The target was a plasmid stabilization system protein from Alphaproteobacteria, or possibly one domain of it. The site lay on a mostly helical surface that mixed nonpolar side chains with charged and polar ones, and the binder was an antibody Fv.

Target sequence: MTYRIIFSPEAEEDLIGIYRFVSQRSGRDLALGYVQRIEAYCRGFATFPKRGTCRDDLAPNTRLVGFERRVMIAFHIDGDLVVFDRILYGGRSLDRLSDDED

Starting Fv: VH: QVQLVQSGAEVKKPGASVKVSCKASGYTFTSYWINWVRQAPRQGLEWMGMINPGDGSTRYAQKFKDRVTMTRDTSTSTVYMELSSLRSEDTAVYYCARDGPPSLIDGIDYWGQGTLVTVSS VL: DIVMTQTPLSLSVTPGQPASISCRSSESVNLLGRVDFLYWYLHKPGQPPQLLIYLASNRASGVPDRFSGSGSGTDFTLKISRVEAEDVGVYYCMQGLKDPDTFGGGTKVEIK

In silico complex, binder last:
């Protein structure tokens, strides 16, 4: 079964934030390559999306998976959709899976 | 109210150096990167590099990295661009320009008035 | 480096008539299918350049609504619905996705 991949508005803002953060520290070329790898990893969930650790304590049906030790990805599966909820860089706390105020 | 005010025009000989200043006002100086962009006669705009006034970090365009140095003085809210080993093709108007806020995703928003640097024998 | 190509090189426009400027990039300036890092500037005689449009289609603060930007990926357009005398100058597009920032060659807009 092939799932449709959806990025929430918050996850999109998280990716742009990672781009901005890395570009200011390490240059735009490295930042672009990095966020492209993160997105490619997420789109690979179109097959076999039931990965990572279930964390229903944070939000219903939420799963967490790491990417390259510095990115934590929160997502859920809804029917034939894989919805990426948050993409957090730099070891940010999982307890901060809510709004853009953090 | 954001202003970037640059030092005055300079005339230099080949092989010399020039140091252009850019004084910022009307915002928190250390919170925004400053770019340097030049325009040679009958040419387009050319990005040279940028400085973070908060920590002094710099990024230089490959073309200029061996000849350009950017510094800042937080006590006077001023950035400097020094270009060494000047050639006649370095004759240009040099602009400092601020990166914009996160909503512009760091696109340049405010520019200084420009500083003409003329390199001639 | 990403090459930005503007057309036309110059425009001569009757006041009140529309103008259209094209900017084409040698590589996509779109981040992840979501945001185009494309900026438009106006350089009026005797003034510093000013930001008109950011992220392809957003007007900067204080820019009149007769200016609009459109396009995505590699092809972008700046339109002026009714050119006024104060719109005279050289218009530049810029990409901010990859280092170095690169500008188009410019389009000179004049009143005839």
């Amino acid at each position: 079964m092939t799932y449709r991949i959806i990025f929430s508005p918050e996850a999109e803002e998280d990716l742009i934030g990672i781009y901005r953060f890395v570009s200011q520290r390490s240059g735009r070329d490295l930042a672009l390559g990095y966020v492209q790898r993160i997105e490619a990893y997420c789109r690979g969930f179109a097959t076999f999306p039931k990965r990572g650790t279930c964390r229903d304590d944070l939000a219903p049906n939420t799963r967490l998976v790491g990417f390259e030790r510095r990115v934590m990805i929160a997502f859920h599966i809804d029917g034939d959709l894989v919805v990426f909820d948050r993409i957090l860089y730099g070891g940010r706390s999982l307890d901060r899976l809510s709004d853009d105020e953090d | 109210q954001v202003q970037l005010v640059q030092s005055g025009a300079e005339v230099k000989k080949p092989g010399a150096s020039v140091k252009v200043s850019c004084k910022a006002s009307g915002y928190t100086f250390t919170s925004y990167w400053i770019n340097w962009v030049r325009q040679a006669p009958r040419q387009g705009l050319e990005w040279m590099g940028m400085i973070n006034p908060g920590d002094g970090s710099t990024r230089y365009a490959q073309k200029f990295k061996d000849r350009v140095t950017m510094t800042r003085d937080t006590s006077t809210s001023t950035v400097y661009m020094e270009l060494s080993s000047l050639r006649s093709e370095d004759t240009a108007v040099y602009y400092c320009a601020r990166d914009g806020p996160p909503s512009l995703i760091d696109g340049i928003d405010y520019w200084g008035q420009g500083t003409l640097v003329t390199v001639s024998s | 480096d990403i090459v930005m190509t503007q057309t036309p090189l110059s425009l001569s426009v009757t006041p009140g008539q529309p103008a259209s400027i094209s900017c084409r990039s040698s590589e996509s300036v779109n981040l992840l299918g979501r945001v185009d890092f494309l900026y438009w500037y106006l350089h009026k005689p005797g003034q510093p350049p000013q930001l008109l449009i950011y992220l392809a289609s957003n007007r900067a603060s204080g820019v009149p609504d007769r200016f609009s930007g459109s396009g995505s990926g590699t092809d972008f357009t700046l339109k002026i619905s009714r050119v006024e005398a104060e719109d005279v100058g050289v218009y530049y597009c810029m990409q901010g996705l990859k280092d170095p920032d690169t500008f188009g060659g410019g389009t000179k807009v004049e009143i005839k």

All structures, and every gain, loss or neutral effect described here, were estimated by computation rather than measured. HC and LC mark residues of the binder's heavy and light chains, numbered sequentially along each sequence. Each mutant was made from, and compared with, the baseline, meaning the best design up to that point.

In the starting model, LC CDR1 lay against target Leu15, Ile16, Tyr19 and Val35 and formed salt bridges with Glu12 and Glu39. LC CDR3 met target Tyr19, Arg28 and Leu32, while the HC loops reached target Ile16, Arg20, Gln24 and Gly27.

HC Ser57Lys + LC Arg34Ile scored above the starting design and became the baseline. In CDR2, HC Ser57 had made no consistent contact, whereas lysine reached the backbone of target Arg25 with a hydrogen bond. In CDR1, LC Ile34 gave up the arginine's salt bridges to target Glu12 and Glu39 but still rested against Glu12 and added Leu15 and Ile16. Either the hydrogen bond or the wider nonpolar contact could have supplied the gain.

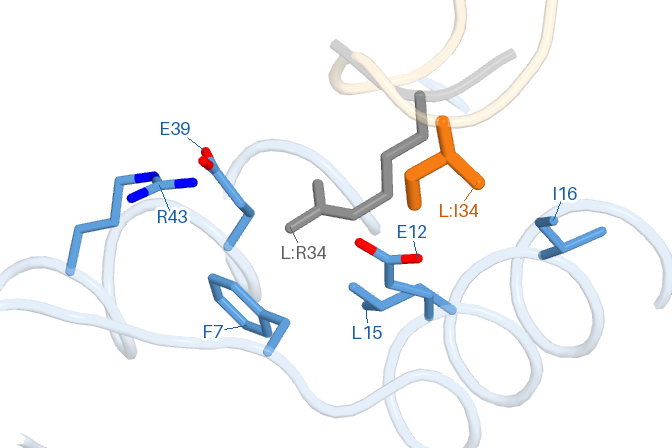
LC Arg34Ile is shown near target Glu12, Leu15, Ile16 and Glu39, with the old side chain in gray, the new one in orange and target residues in blue. In every panel, a dashed line is a polar contact in that particular model; the text counts only contacts that most of the models share.

HC Lys57Phe + LC Leu97Glu was predicted to impair binding severely. HC Phe57 lay against target Arg25 but could not donate the lysine's hydrogen bond. In CDR3, LC Glu97 kept a backbone hydrogen bond to target Tyr19 while losing the leucine's packing against Tyr19 and Leu32, and neighboring LC Lys98 also lost touch with target Leu32. Placing a carboxylate on this nonpolar patch was a plausible cost, and new contacts from HC Trp33 and HC Asp55 did not rescue the pair.

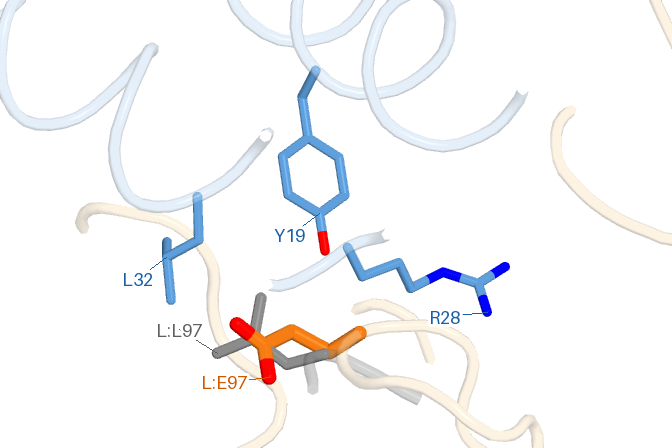
LC Leu97Glu is shown with target Tyr19, Arg28 and Leu32.

HC Arg59Leu + LC Leu31Trp scored far below the baseline. HC Arg59 had hydrogen-bonded to the backbone of target Ser23 and rested on Gly27, while LC Leu31 had fitted against target Ile16 and Tyr19. The mutant could not be placed reliably on the target, so its contacts were unknown. Leucine's lack of a side-chain donor, crowding by the large indole, or both may have been responsible.

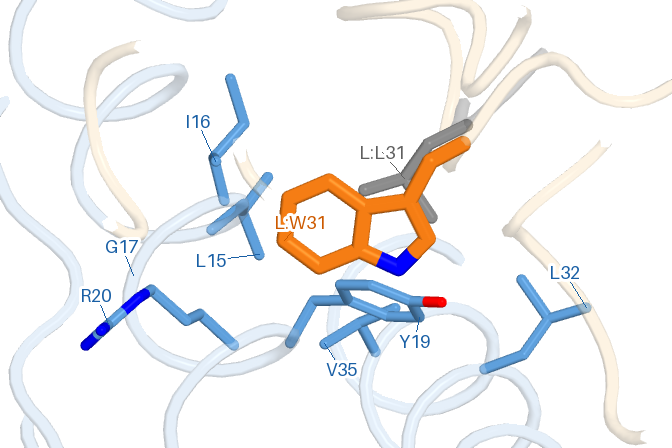
LC Leu31Trp is overlaid on the earlier design's pose, near target Ile16, Tyr19 and Arg20.

The single change LC Asp99Glu was predicted to impair binding greatly. This CDR3 aspartate had packed against target Arg28, paired with its charge and accepted a hydrogen bond from its backbone. No dependable pose emerged with glutamate. Because the charge was preserved and only a methylene group was added, the result suggested that this arrangement depended on the short reach of aspartate.

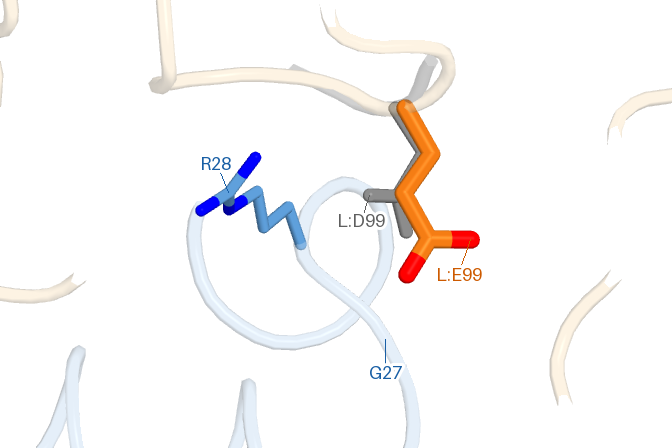
LC Asp99Glu is superimposed on the earlier design's pose, beside target Gly27 and Arg28.

With HC Trp33Glu, the design scored far below the baseline. The CDR1 tryptophan had only grazed target Gln24. Glutamate packed against that residue, but the pose shifted: HC Arg59 left target Gly27, and HC Asp106 lost its packing and salt bridge with target Arg20. The indole may therefore have supported the surrounding loops, a role that its slight direct contact would not reveal.

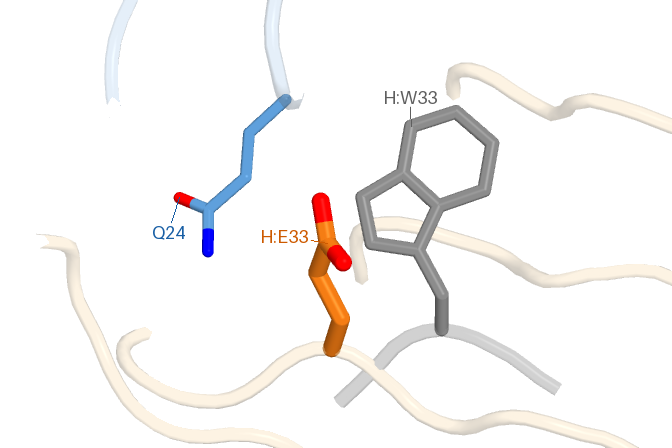
HC Trp33Glu is shown next to target Gln24.

For HC Asp106Arg + LC Asp99Arg, the prediction was a large impairment of binding. In CDR3, HC Asp106 had formed a salt bridge with target Arg20 and a hydrogen bond with Gln24, and LC Asp99 had paired with target Arg28. The modelled complex was too uncertain to interpret. Both changes put a long, positive side chain where an acid had faced a target arginine, making repulsion a likely contributor.

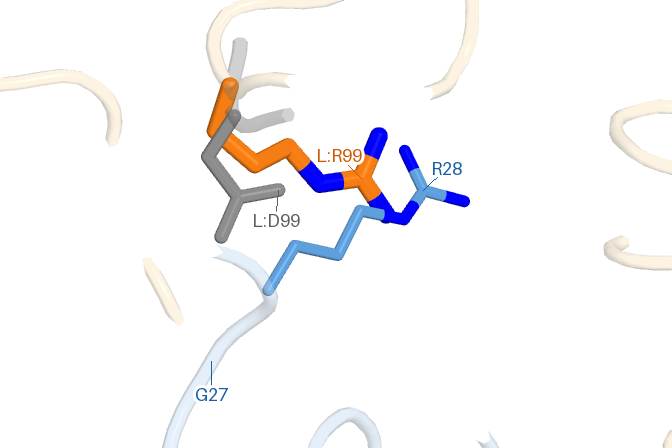
LC Asp99Arg is laid over the earlier design's pose, with target Gly27 and Arg28.

LC Gly96Tyr + LC Leu97Asn scored far below the baseline. The backbone of LC Gly96 had hydrogen-bonded to target Arg28, and LC Leu97 had covered target Tyr19 and Leu32. No trustworthy placement was obtained for the mutant. Glycine permits backbone shapes that other residues resist, so tyrosine may have distorted the loop, while polar asparagine was probably a poor substitute on the nonpolar patch.

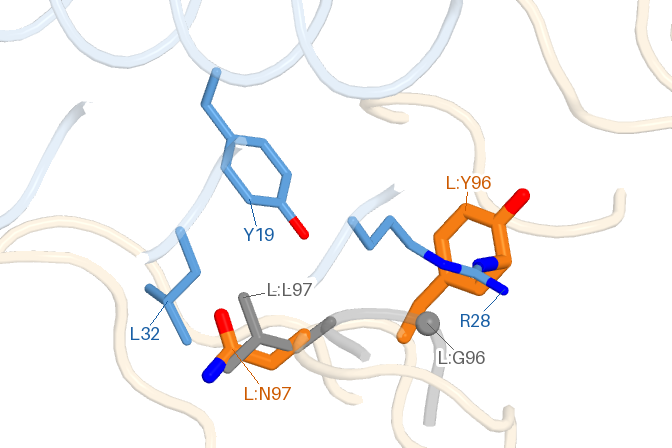
LC Gly96Tyr + LC Leu97Asn is shown with target Tyr19, Arg28 and Leu32.

HC Arg59Asn + LC Leu32Phe was predicted to impair binding sharply. Beforehand, HC Arg59 had contacted target Ser23 and Gly27, and LC Leu32 had sat against target Val35, Gln36 and Glu39. The new contacts could not be assigned with confidence. Asparagine may have been too short to reach the target backbone, or phenylalanine too bulky for the leucine's place. Both replacements of HC Arg59 came with an enlarged LC side chain, so the arginine's own importance remained unresolved.

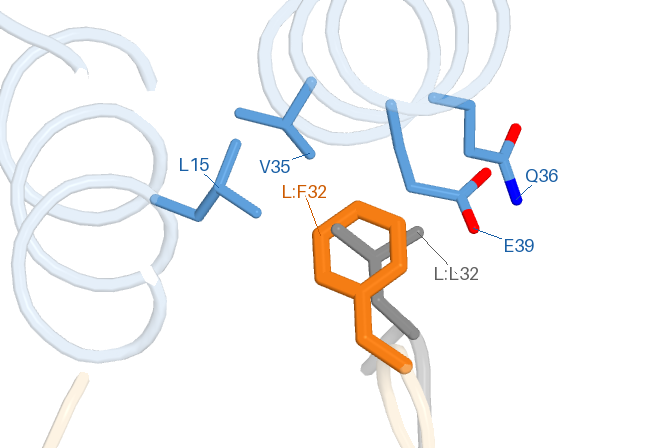
LC Leu32Phe is shown among target Leu15, Val35, Gln36 and Glu39.

LC Ile34Arg + LC Asp101Leu scored above the baseline, and both changes were carried forward. The restored LC Arg34 regained its salt bridge with target Glu12 at the expense of packing against Leu15 and Ile16. In CDR3, LC Leu101 replaced a salt bridge to target Arg28 with packing, while HC Asp99 picked up a salt bridge to the same arginine. Arginine has a hydrocarbon stem as well as a charged tip, so leucine may have suited it when other acids already met the charge. Neither change was tested alone.

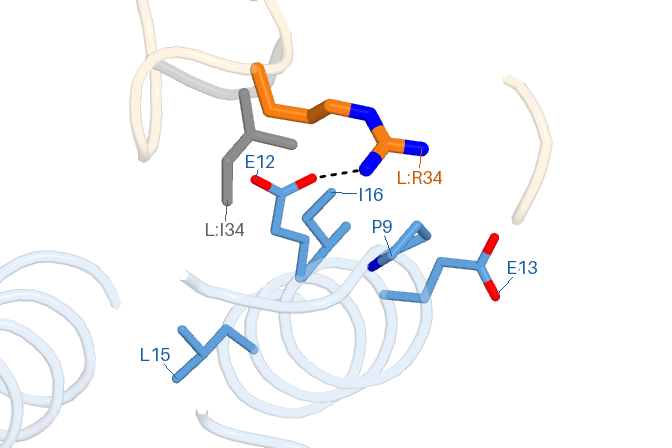
LC Ile34Arg is shown near target Glu12, Leu15 and Ile16.

LC Arg34Trp was predicted to improve binding and gave the next baseline. Tryptophan exchanged the salt bridge with target Glu12 for a hydrogen bond, kept the packing there and extended it to Phe7 and Leu15. Elsewhere, HC Ile105 gained contact with target Ile16, although HC Asp99 lost its salt bridge. The indole probably suited this mixed patch because it offered a broad nonpolar face together with a hydrogen-bond donor.

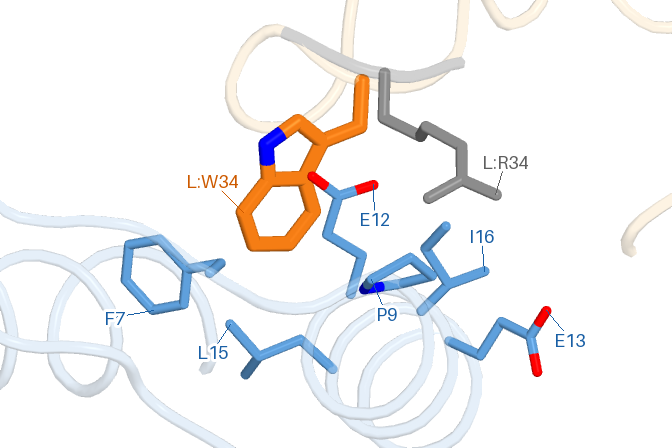
LC Arg34Trp is shown with target Phe7, Glu12, Leu15 and Ile16.

HC Asp99Leu scored about level with the baseline, which was retained. This CDR3 aspartate had by then only brushed target Arg28, and leucine made similarly faint contact with Gln24 and Arg28. HC Asp106 switched from target Arg20 to Ser23 and Arg28, while the backbone of HC Gly100 gained a hydrogen bond to target Arg20. These gains and losses appeared to cancel.

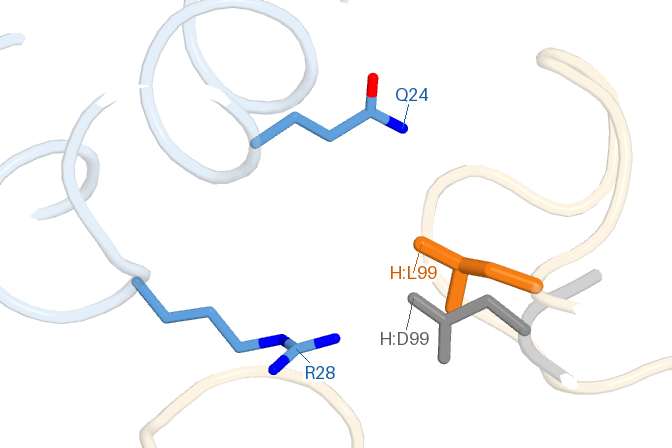
HC Asp99Leu is shown beside target Gln24 and Arg28.

HC Lys57Asn left predicted binding essentially unchanged, and lysine was kept. The hydrogen bond to the backbone of target Arg25 gave way to a marginal contact with that residue. That so little followed suggested that the bond contributed little in this background.

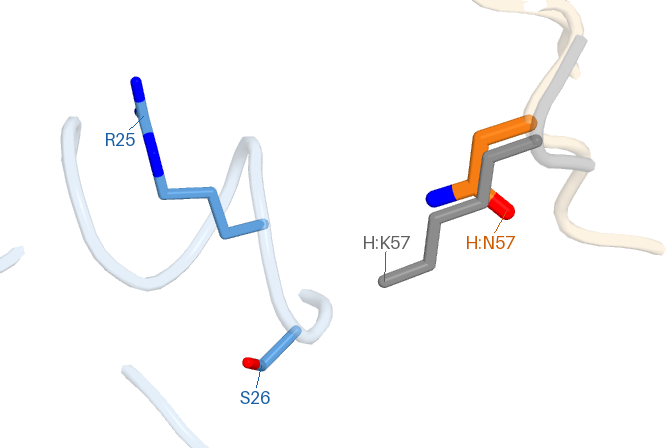
HC Lys57Asn is shown near target Arg25 and Ser26.

HC Asp99Leu + LC Phe37Leu scored above the baseline and replaced it. HC Leu99 now packed against target Gln24, and LC Leu37, in CDR1, maintained the phenylalanine's contact with target Tyr19. HC Trp33 gained a hydrogen bond to target Gln24, HC Met50 packed against the same residue, and HC Asp55 paired with target Arg25. In exchange, HC Lys57 lost its hydrogen bond and HC Asp106 parted from target Arg20. Since HC Asp99Leu alone had been neutral, the gain pointed to LC Phe37Leu, by itself or in combination. The smaller side chain may have let the HC loops settle more closely.

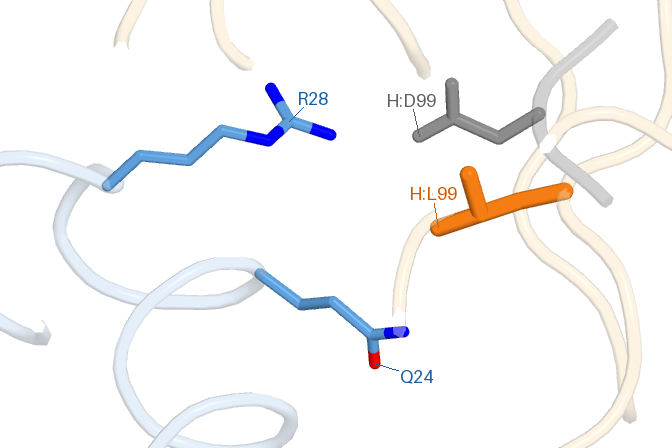
HC Asp99Leu is shown in the double mutant, with target Gln24 and Arg28.

HC Asp106Phe was predicted to impair binding. Aspartate had provided a hydrogen bond to target Ser23 and a salt bridge to Arg28. Phenylalanine instead spread across target Tyr19, Arg20, Ser23, Gln24 and Arg28, while target Gln24 lost its hydrogen bonds with HC Trp33 and HC Arg59 and its packing with HC Leu99. Broader contact apparently did not repay the disruption of this polar network.

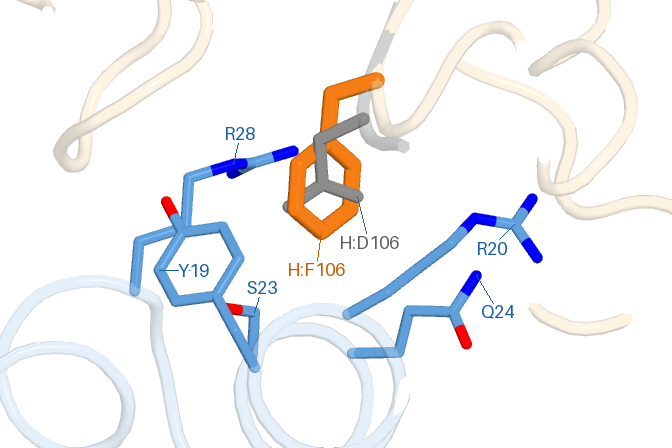
HC Asp106Phe is shown among target Tyr19, Arg20, Ser23, Gln24 and Arg28.

HC Trp33His + LC Asp99Arg scored far below the baseline. HC Trp33 had hydrogen-bonded to target Gln24 and lain against Gln24 and Arg25, while LC Asp99 had held target Arg28 and made a backbone hydrogen bond to Asp29. The mutant's position on the target remained uncertain. A positive charge facing target Arg28 was a likely liability, and the smaller histidine ring may also have given less support than the indole.

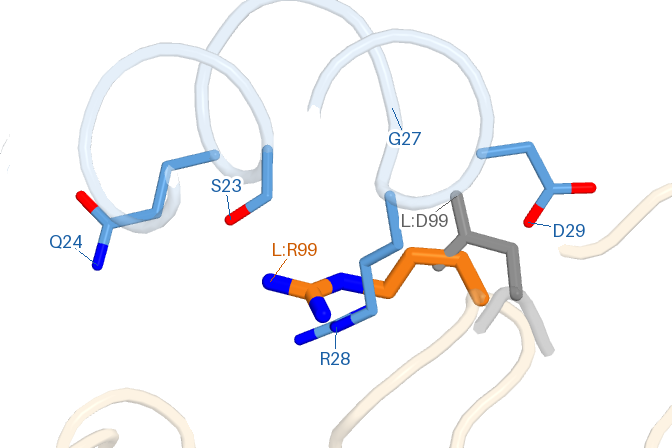
LC Asp99Arg is overlaid on the earlier design's pose, near target Gly27, Arg28 and Asp29.

The best design overall was the baseline reached with HC Asp99Leu + LC Phe37Leu. It differed from the start by HC Ser57Lys + HC Asp99Leu + LC Arg34Trp + LC Phe37Leu + LC Asp101Leu, scored far above it and had a confidently predicted interface.

Final Fv: VH: QVQLVQSGAEVKKPGASVKVSCKASGYTFTSYWINWVRQAPRQGLEWMGMINPGDGKTRYAQKFKDRVTMTRDTSTSTVYMELSSLRSEDTAVYYCARLGPPSLIDGIDYWGQGTLVTVSS VL: DIVMTQTPLSLSVTPGQPASISCRSSESVNLLGWVDLLYWYLHKPGQPPQLLIYLASNRASGVPDRFSGSGSGTDFTLKISRVEAEDVGVYYCMQGLKDPLTFGGGTKVEIK

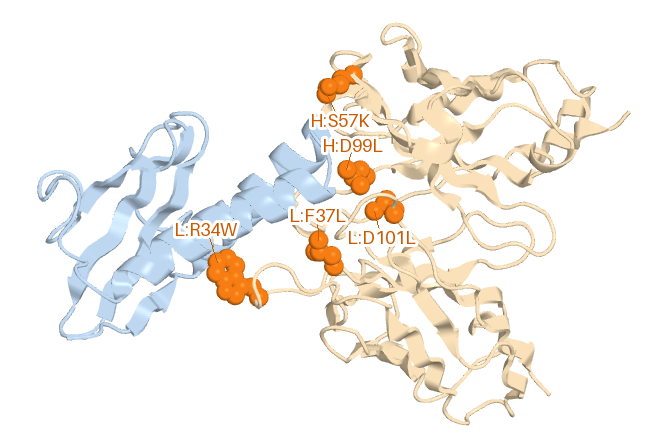
The whole final complex is shown with the target in pale blue, the binder in pale orange and the side chains that differ from the start as orange spheres.

Taken together, the predictions favored nonpolar LC side chains over the target's hydrophobic surface. Tryptophan at LC 34, covering target Phe7, Glu12, Leu15 and Ile16, had the clearest support because it was tested alone. Leucines at LC 31, 32, 37 and 97 covered the adjoining area around target Tyr19, Leu32 and Val35. Around target Arg28, the favored arrangement combined short acids at LC 99 and HC 106 with glycine at LC 96 and leucine at LC 101. Along target Ser23 to Gly27, it included tryptophan at HC 33, arginine at HC 59 and leucine at HC 99, whereas HC 57 accepted lysine or asparagine about equally.

The predictions disfavored lengthening LC Asp99, placing an acid at HC 33 and trading the polar contacts of HC Asp106 for an aromatic ring. On the weaker evidence of paired changes, they also argued against arginines facing target Arg20 or Arg28, large aromatics at LC 31, 32 or 96, polar residues at LC 97 and shorter replacements for HC Arg59.